# Shaping a minibinder against a CENP-V/GFA domain

A phenylalanine sits at the very end of this target's sequence, offering a binder both an aromatic ring and an exposed stretch of backbone. The target is a CENP-V/GFA domain-containing protein from Protostomia, and the binder is an 84-residue miniprotein with two helices. All structures and binding changes here are computed predictions, not measurements.

Target sequence: MTSEENSNKTEGEEQTPVKLVEITGGCHCGAVRYKAKTIEDVVLCDCNCSICAKKRLNGFVVRKEDFILLQGADNITIYTFNTGQAKHMFCKTCGVQSFYIPRSDPEGYSIMINCVDPGTVKSATKEAFDGRNWEQAVLTKHF

Starting binder: GLPVGYQVQRLERYVKTLYRMLAEYQAKLADAERRGASEAERERYRSMLRRIRRNIRKMRRHLARKRREYARELARMGIHHHHQ

Structure prediction before any mutation:
């Protein structure tokens, strides 16, 4: 007996290859809260540009579909500068920035490691990025 | 190191960034030509465009290799991938 069942299963069938964990985090006062999915051992972008230096920003990128803002959408100030490509978002009440939309990945969110609730991320390794010279840094980035 | 699937995601984001940069510099060159800008300014944009295009080619090849590596990893774990 031959089976006509072929490998014509639906395209885009979900794969389960990368173990993702759920993280939560937010600002200091609690007005802004989110959840996201990421790997347990994150790689932080350690950018030296002026705003990252002033804010002490170290973050890792998650995809838009792996990020959910739980509350505080109307309690967020958005700051842009220069080309306006990066969108820096922070709490109107306490001023803390817990995530932003980076210039290099506008369809994702950079998650600020210091604002992630403890107990889920196992390690965080810094990867330097010369954001003062953004175009050159992008063109010389190693993978 | 990073899981291969995550490496693929990182490379996909980087390639998109390169295409965005390409479009930006194509617009800069077109604007410079409309303005009659100096040959030095126009050549700076052309030089940047050449660098971006080389990077796109290099990274698209790298991405293709990582996608094949990922597909092999999925196959070893018994997860069927119907598209290649």
């Amino acid at each position: 007996m031959t089976s006509e069942e072929n490998s014509n299963k639906t395209e885009g069938e979900e794969q389960t290859p990368v173990k993702l964990v759920e993280i939560t985090g937010g600002c200091h006062c609690g007005a802004v809260r989110y959840k996201a999915k990421t790997i347990e051992d994150v790689v932080l972008c350690d950018c030296n540009c002026s705003i990252c230096a002033k804010k002490r920003l170290n973050g890792f990128v998650v995809r838009k579909e792996d990020f959910i803002l739980l509350q505080g959408a109307d309690n967020i100030t958005i700051y842009t500068f220069n080309t306006g490509q990066a969108k820096h978002m922070f709490c109107k009440t306490c001023g803390v920035q817990s995530f932003y939309i980076p210039r290099s990945d506008p369809e994702g969110y950079s998650i600020m490691i210091n604002c992630v609730d403890p107990g889920t991320v196992k390690s965080a390794t810094k990867e330097a990025f010369d954001g003062r010279n953004w175009e050159q840094a992008v063109l010389t980035k190693h993978f | 190191g990073l899981p291969v699937g995550y490496q693929v995601q990182r490379l996909e984001r980087y390639v998109k960034t390169l295409y965005r940069m390409l479009a930006e510099y194509q617009a800069k060159l077109a604007d410079a030509e409309r303005r009659g800008a100096s040959e030095a300014e126009r050549e700076r944009y052309r030089s940047m465009l050449r660098r971006i295009r080389r990077n796109i080619r290099k990274m698209r090849r790298h991405l293709a290799r990582k996608r094949r590596e990922y597909a092999r990893e999925l196959a070893r774990m018994g997860i069927h991938h119907h598209h290649q």

The binder's first helix runs past the target's Arg103 to Glu107 loop and meets a target helix bearing Trp134, Glu135, Val138 and Leu139. Its second helix also touches Leu139, and both reach the terminal Phe143. Each step mutates the baseline, the best design so far, and mutations carry forward only if the variant scores above it.

## The terminal phenylalanine and the helix before it

The first step pairs His62Lys with His81Arg and scores level with the baseline. Both sit in the binder's second helix. Lys62 rests against the target's Phe143, as the histidine does, and adds a hydrogen bond to its backbone. Position 81 has no lasting contact either way, and the extra bond brings this pair no evident gain.

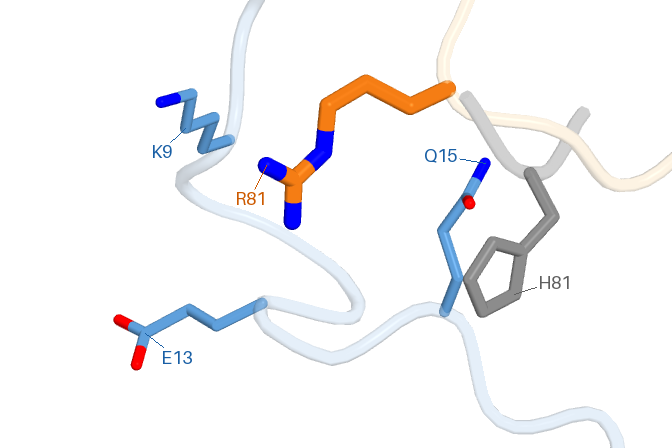
His81Arg near target Lys9, Glu13 and Gln15, with the old side chain gray, the new one orange and target residues blue. Only one of the repeated predictions is pictured each time, with dashes for its possible hydrogen bonds; only those that persist from model to model count as bonds in the text.

Pro3Ser with Met21Glu scores far below the baseline. The binder's Pro3, in its opening loop, normally touches target Ile39, while Met21 in the first helix nestles against Trp134, Glu135 and Leu139. The variant cannot be placed reliably. A carboxylate probably suits those greasy and acidic neighbours poorly, though losing the proline may also matter.

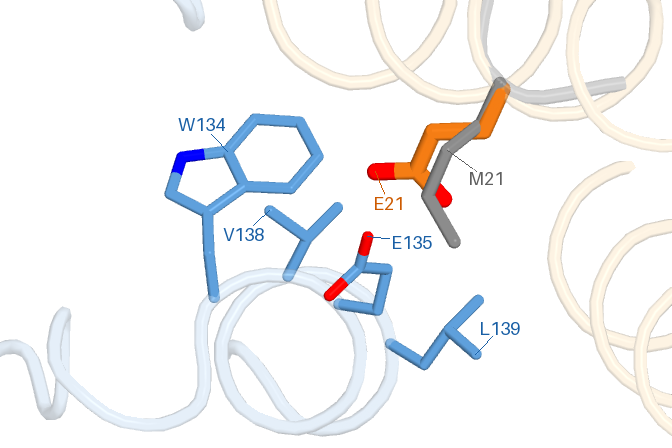
Met21Glu laid onto the baseline pose, beside target Trp134, Glu135, Val138 and Leu139.

Glu24Tyr and Tyr70His together leave the score about where it was. In the first helix, Glu24 gives up a salt bridge to the target's Arg103, and the tyrosine only grazes Thr83 and Gln85. In the second, position 70 loses its faint touch on target Gln15, Pro17 and Val18. The salt bridge appears dispensable.

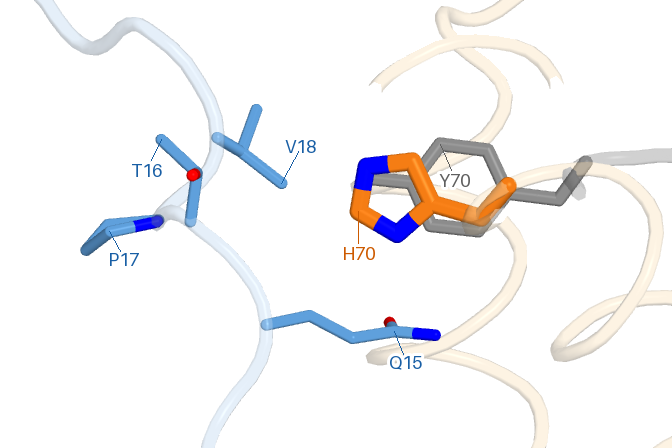
Tyr70His beside target Gln15, Thr16, Pro17 and Val18.

Met48Ile plus Met59Asn also ties with the baseline. These second-helix mutations remove Met48's packing against target Glu135 and Met59's light touch on Phe143. Elsewhere, binder Thr17 leaves Trp134 and Asn55 loses its backbone bond to Leu139, but Arg10 no longer sits near the like-charged target Lys141. The losses may be minor, or offset by that relief.

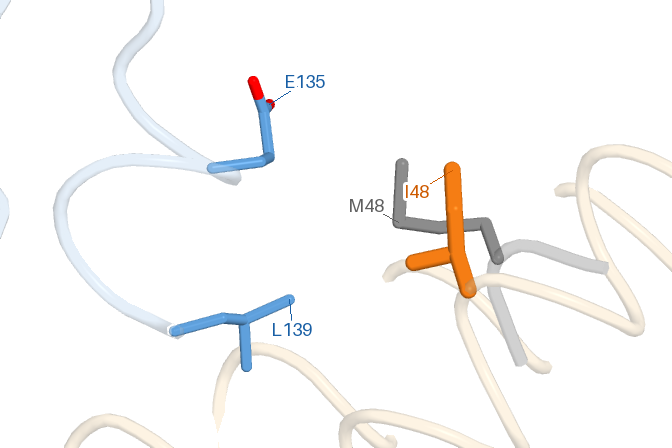
Met48Ile with target Glu135 and Leu139.

With Met21Lys and His62Met, the design falls far below the baseline. No dependable pose remains to show what becomes of the packing against target Trp134, Glu135, Leu139 and Phe143. Lysine could in principle pair with Glu135, yet both charges at binder position 21 now accompany a large drop. That suggests a need for a hydrophobic side chain, although neither mutation is tested alone.

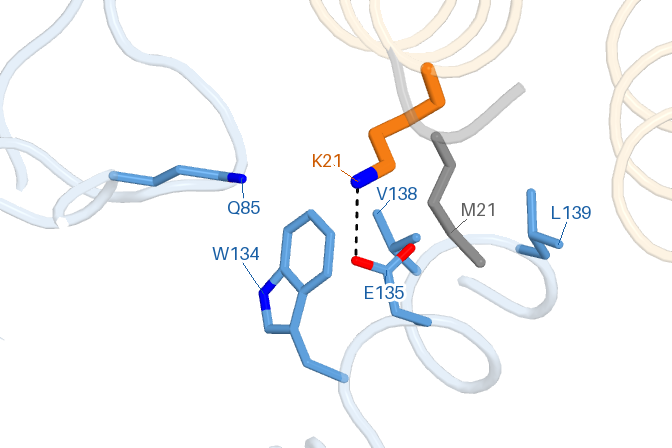
Met21Lys among target Gln85, Trp134, Glu135, Val138 and Leu139.

Arg20Gln with Arg51Ile scores below the baseline. In the first helix, position 20 trades packing against target Pro106 for a brush with Arg103. In the second, Ile51 still meets Leu139 but cannot hydrogen bond to Gln136. The binder shifts, bringing its Thr17 against Val138 while losing Arg10's contact with Phe143 and Asn55's bond to Leu139. Either mutation could be responsible.

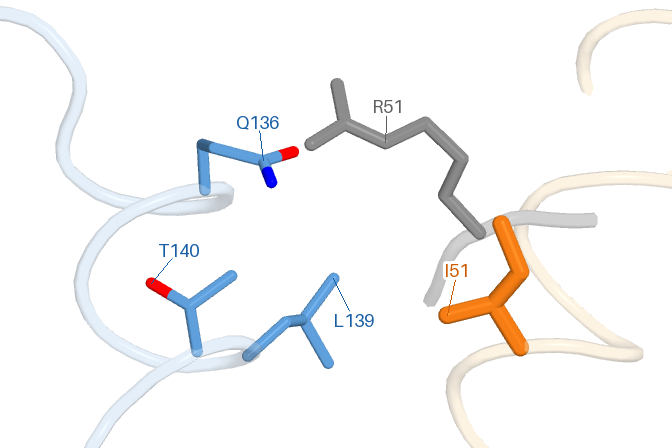
Arg51Ile beside target Gln136, Leu139 and Thr140.

## The edge around the target's Pro17

Tyr70Phe and Ile79Arg make no real difference to the score. Without the hydroxyl, the binder's ring at position 70 goes from glancing contact to packing against target Thr16 and Pro17. Farther along the second helix, position 79 loses its slight touch on Thr16. Aromatic rings often sit well on proline, but no net benefit shows here.

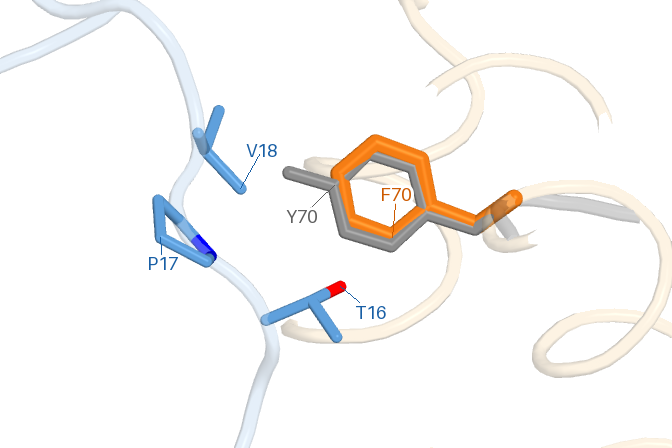
Tyr70Phe near target Thr16, Pro17 and Val18, with the old binder laid onto the new pose.

Arg51Gln combined with Tyr70Arg scores on a par with the baseline. Glutamine preserves both the hydrogen bond to target Gln136 and the contact with Leu139, so neither seems to require a charge. Arg70 finds no steady partner, while a shift in pose brings the binder's Tyr6 against Val18.

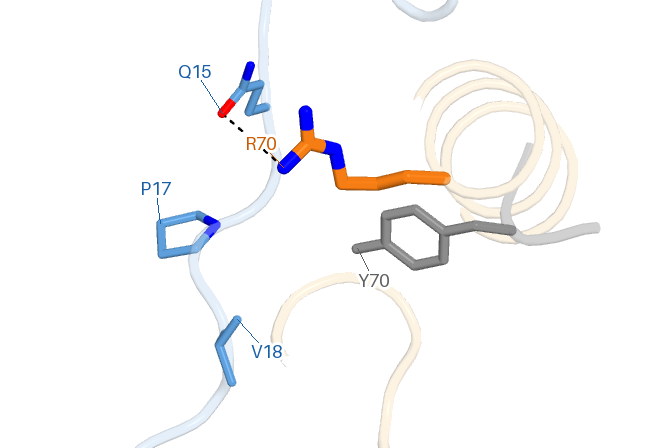
Tyr70Arg with target Gln15, Pro17 and Val18.

## From the target's Ser104 loop to Leu139

Arg13Asp and Tyr14Val, neighbours in the first helix, send the score far below the baseline. Arg13 ordinarily lies against target Val61 and forms a salt bridge with Asp105. Tyr14 fits among Val138, Lys141 and Phe143 and hydrogen bonds to the Val138 backbone. The variant has no trustworthy pose, but repulsion from Asp105 and the loss of the large ring are both plausible causes.

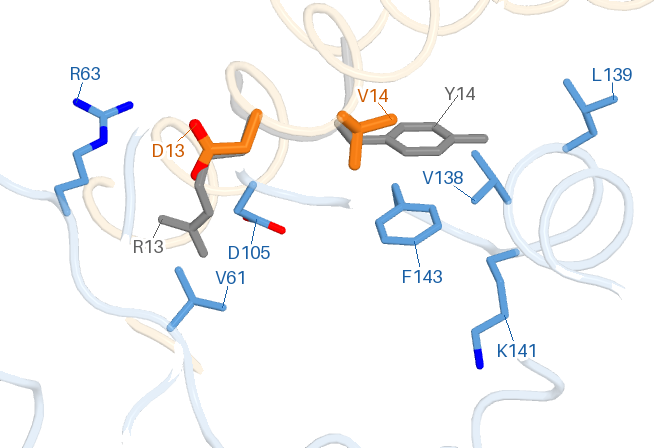
Arg13Asp and Tyr14Val with target residues including Val61, Asp105, Val138, Lys141 and Phe143.

Asn55Leu with His82Gly matches the baseline. Leucine maintains the second helix's contact with target Leu139, but its side chain cannot bond to the backbone there. The binder's Arg10 also leaves Phe143, and Gly82 drops a marginal contact with Glu13. Hydrophobic packing may make up for the missing bond, or the bond may contribute little.

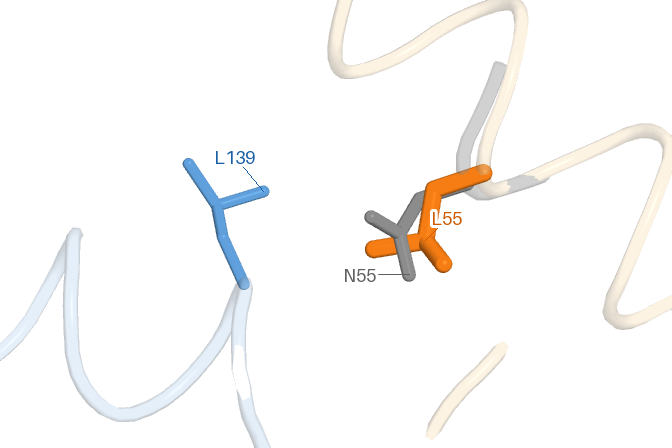
Asn55Leu beside target Leu139.

The score holds steady with Thr17Ile and Arg51Asp. In the first helix, Ile17 still sits against target Ser104 and Trp134, without threonine's bond to the Ser104 backbone. Asp51 loses the Gln136 bond and hardly reaches Leu139. Losing the Gln136 bond is therefore unlikely, by itself, to explain the earlier drop with Arg20Gln and Arg51Ile.

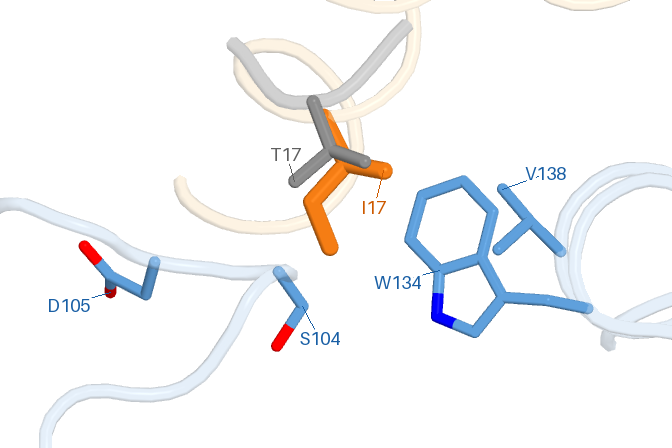
Thr17Ile among target Ser104, Asp105, Trp134 and Val138.

Lys16Pro plus Asn55Ser comes out even with the baseline. Proline removes a salt bridge to target Glu107, and the short serine loses the Leu139 backbone bond and most of the packing there. As the pose shifts, binder Arg20 moves from Pro106 to bond with the backbone of the like-charged Arg103, and Met59 settles against Phe143. Binder Glu24 loses its salt bridge and Arg13 its packing on Asp105. Proline usually strains a helix, and these contacts do not readily explain the tolerance.

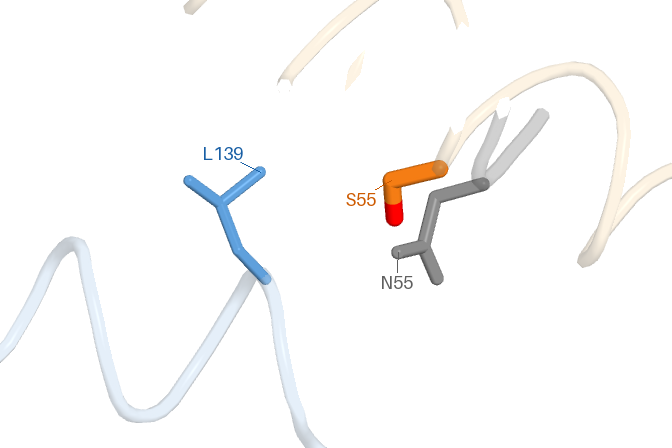
Asn55Ser beside target Leu139.

## Along the target's tail, from Val138 to Phe143

Leu2Tyr with Tyr14Glu lands below the baseline. In the binder's opening loop, position 2 keeps its contact with target Val43. Glu14 still touches Lys141 and Phe143 and gains a salt bridge to the lysine, but loses both packing and hydrogen bonding with Val138. In the shifted pose, binder Thr17 packs against Val138 instead of Ser104, and Asn55 loses its backbone bond. A charge pair seems a poor substitute for the tyrosine, though Leu2Tyr may contribute.

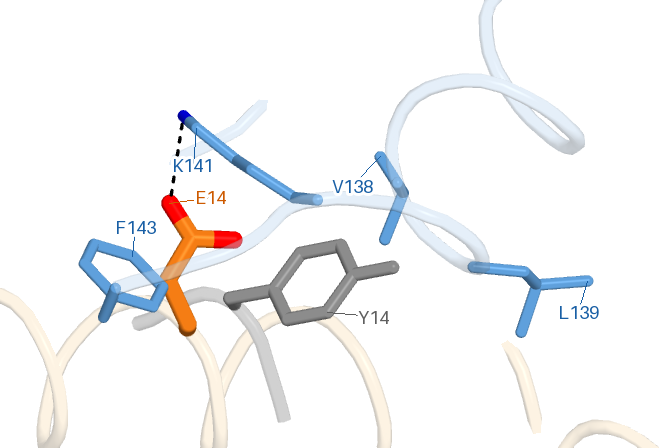
Tyr14Glu with target Val138, Leu139, Lys141 and Phe143.

Leu11Ile and Ala75Arg score much like the baseline. Either isomer at position 11 gives the first helix a hydrophobic contact with target Phe143, while position 75 stays unengaged. The pose adjusts so that binder Met59 meets Phe143 and His62 bonds to its backbone, as Asn55 lets go of the Leu139 backbone. These exchanges may cancel.

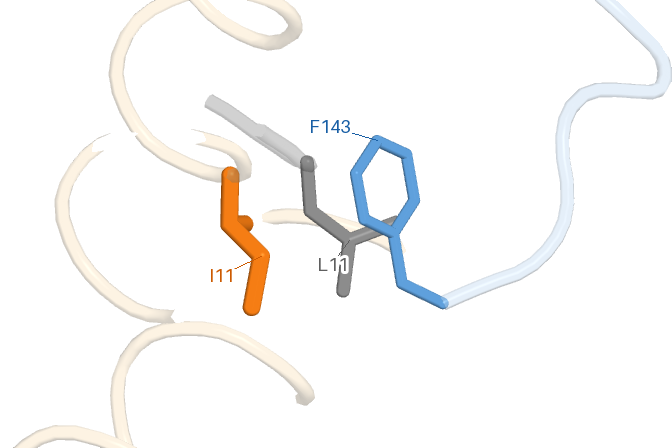
Leu11Ile beside target Phe143.

Asn55Arg with His62Lys scores above the baseline, and both mutations carry forward. Arg55 keeps the packing and backbone bond at target Leu139 and also bonds to the backbone of Lys141. Lys62 adds a backbone bond at Phe143 while staying packed against it. Long, flexible hydrogen-bond donors are well suited to the carbonyls exposed where a helix ends. Since His62Lys brings no gain alongside His81Arg, Arg55 or the combination is the likelier explanation.

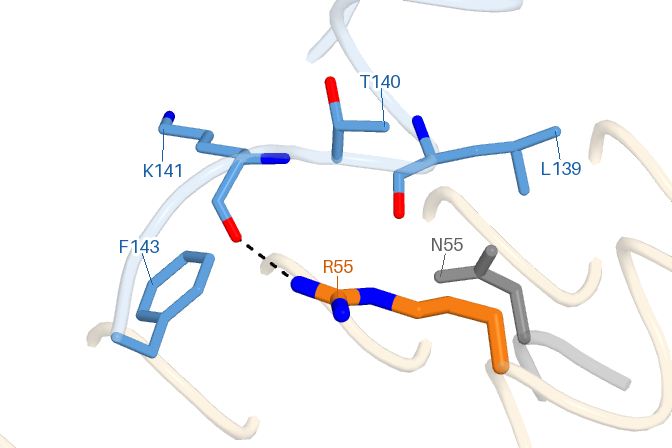
Asn55Arg with target Leu139, Thr140, Lys141 and Phe143.

## The binder's second helix and the loop before it

Arg51Gln and Met77Arg lift the score above this new baseline and are kept too. Gln51 retains arginine's bond to target Gln136 and its contact with Leu139, whereas Arg77 gives up methionine's packing against Pro17. Binder Met48 gains contact with Glu135, and Thr17 loses Trp134. The contacts offer no clear explanation. Removing a positive charge one turn from Arg55 might help, which would fit the earlier tie for Arg51Gln when position 55 is asparagine, but the partner mutations also differ.

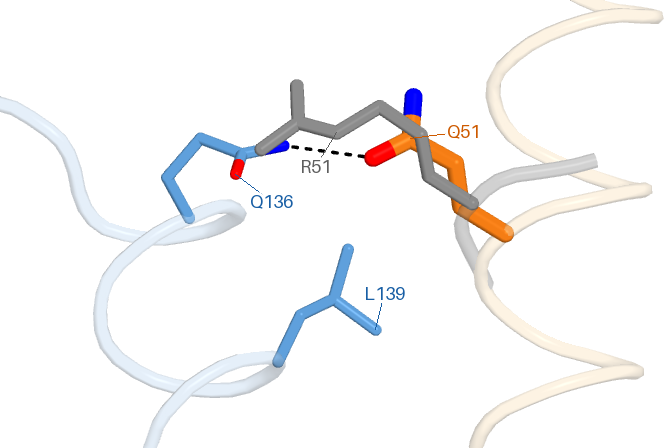
Arg51Gln beside target Gln136 and Leu139.

Ala37Gly with Tyr45His scores level, so the baseline stands. Position 37 lies in the loop between the binder's helices and position 45 in the second helix, and neither has a steady target contact before or after. The binder's Tyr6 loses contact with Val18, at no apparent cost.

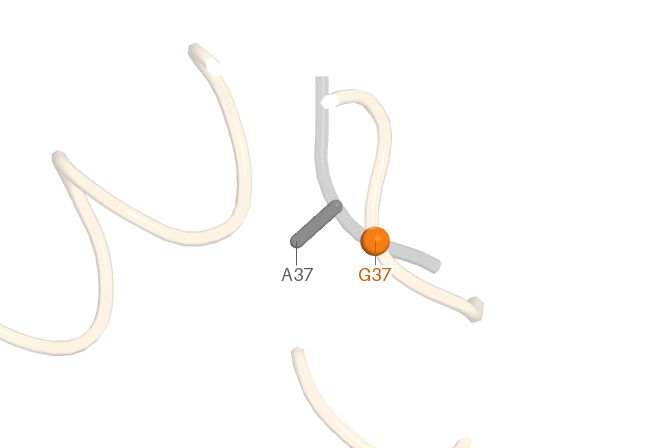
Ala37Gly, with no target residue close enough to be drawn.

Leu22Ile and Lys62Arg leave the score essentially unchanged and are not kept. Position 22 in the first helix stays out of contact, and Arg62 reproduces lysine's packing and backbone bond at target Phe143, suggesting that either long donor serves. Binder Met21 loses Leu139 and Glu24 approaches the like-charged Glu135, without a clear net penalty.

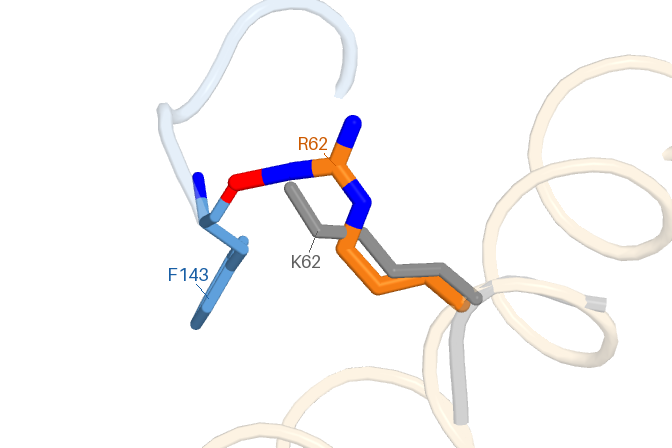
Lys62Arg beside target Phe143.

## The interface as a whole

The best design carries Arg51Gln, Asn55Arg, His62Lys and Met77Arg. It scores far above the starting binder, and its interface is predicted with confidence.

Final binder: GLPVGYQVQRLERYVKTLYRMLAEYQAKLADAERRGASEAERERYRSMLRQIRRRIRKMRRKLARKRREYARELARRGIHHHHQ

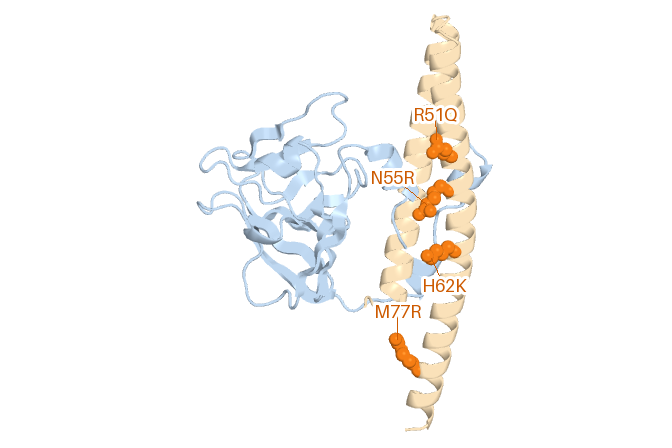
The final complex, with the target pale blue, the binder pale orange and side chains that differ from the start shown as orange spheres.

The predictions favor a binder that covers the target's last helix and tail. On the binder's first helix, that means a hydrophobic side chain such as Met21 against Trp134, Glu135 and Leu139, and Tyr14 packed among Val138, Lys141 and Phe143 while bonding to the Val138 backbone. Leucine or isoleucine at position 11 completes the contact with Phe143.

On the second helix, they favor long donors reaching the target's backbone: arginine at 55 for Leu139 and Lys141, together with lysine or arginine at 62 for Phe143. Glutamine at 51 is enough to reach Gln136. The salt bridges from binder positions 16 and 24 and the contacts of position 70 appear more negotiable.

The changes to avoid, by these predictions, are a charge at binder position 21, a small or acidic replacement for Tyr14, and possibly an acid at 13 facing the target's Asp105. Arg20Gln with Arg51Ile is also disfavored. Because every step changes a pair of residues, each lesson about a single position remains an inference.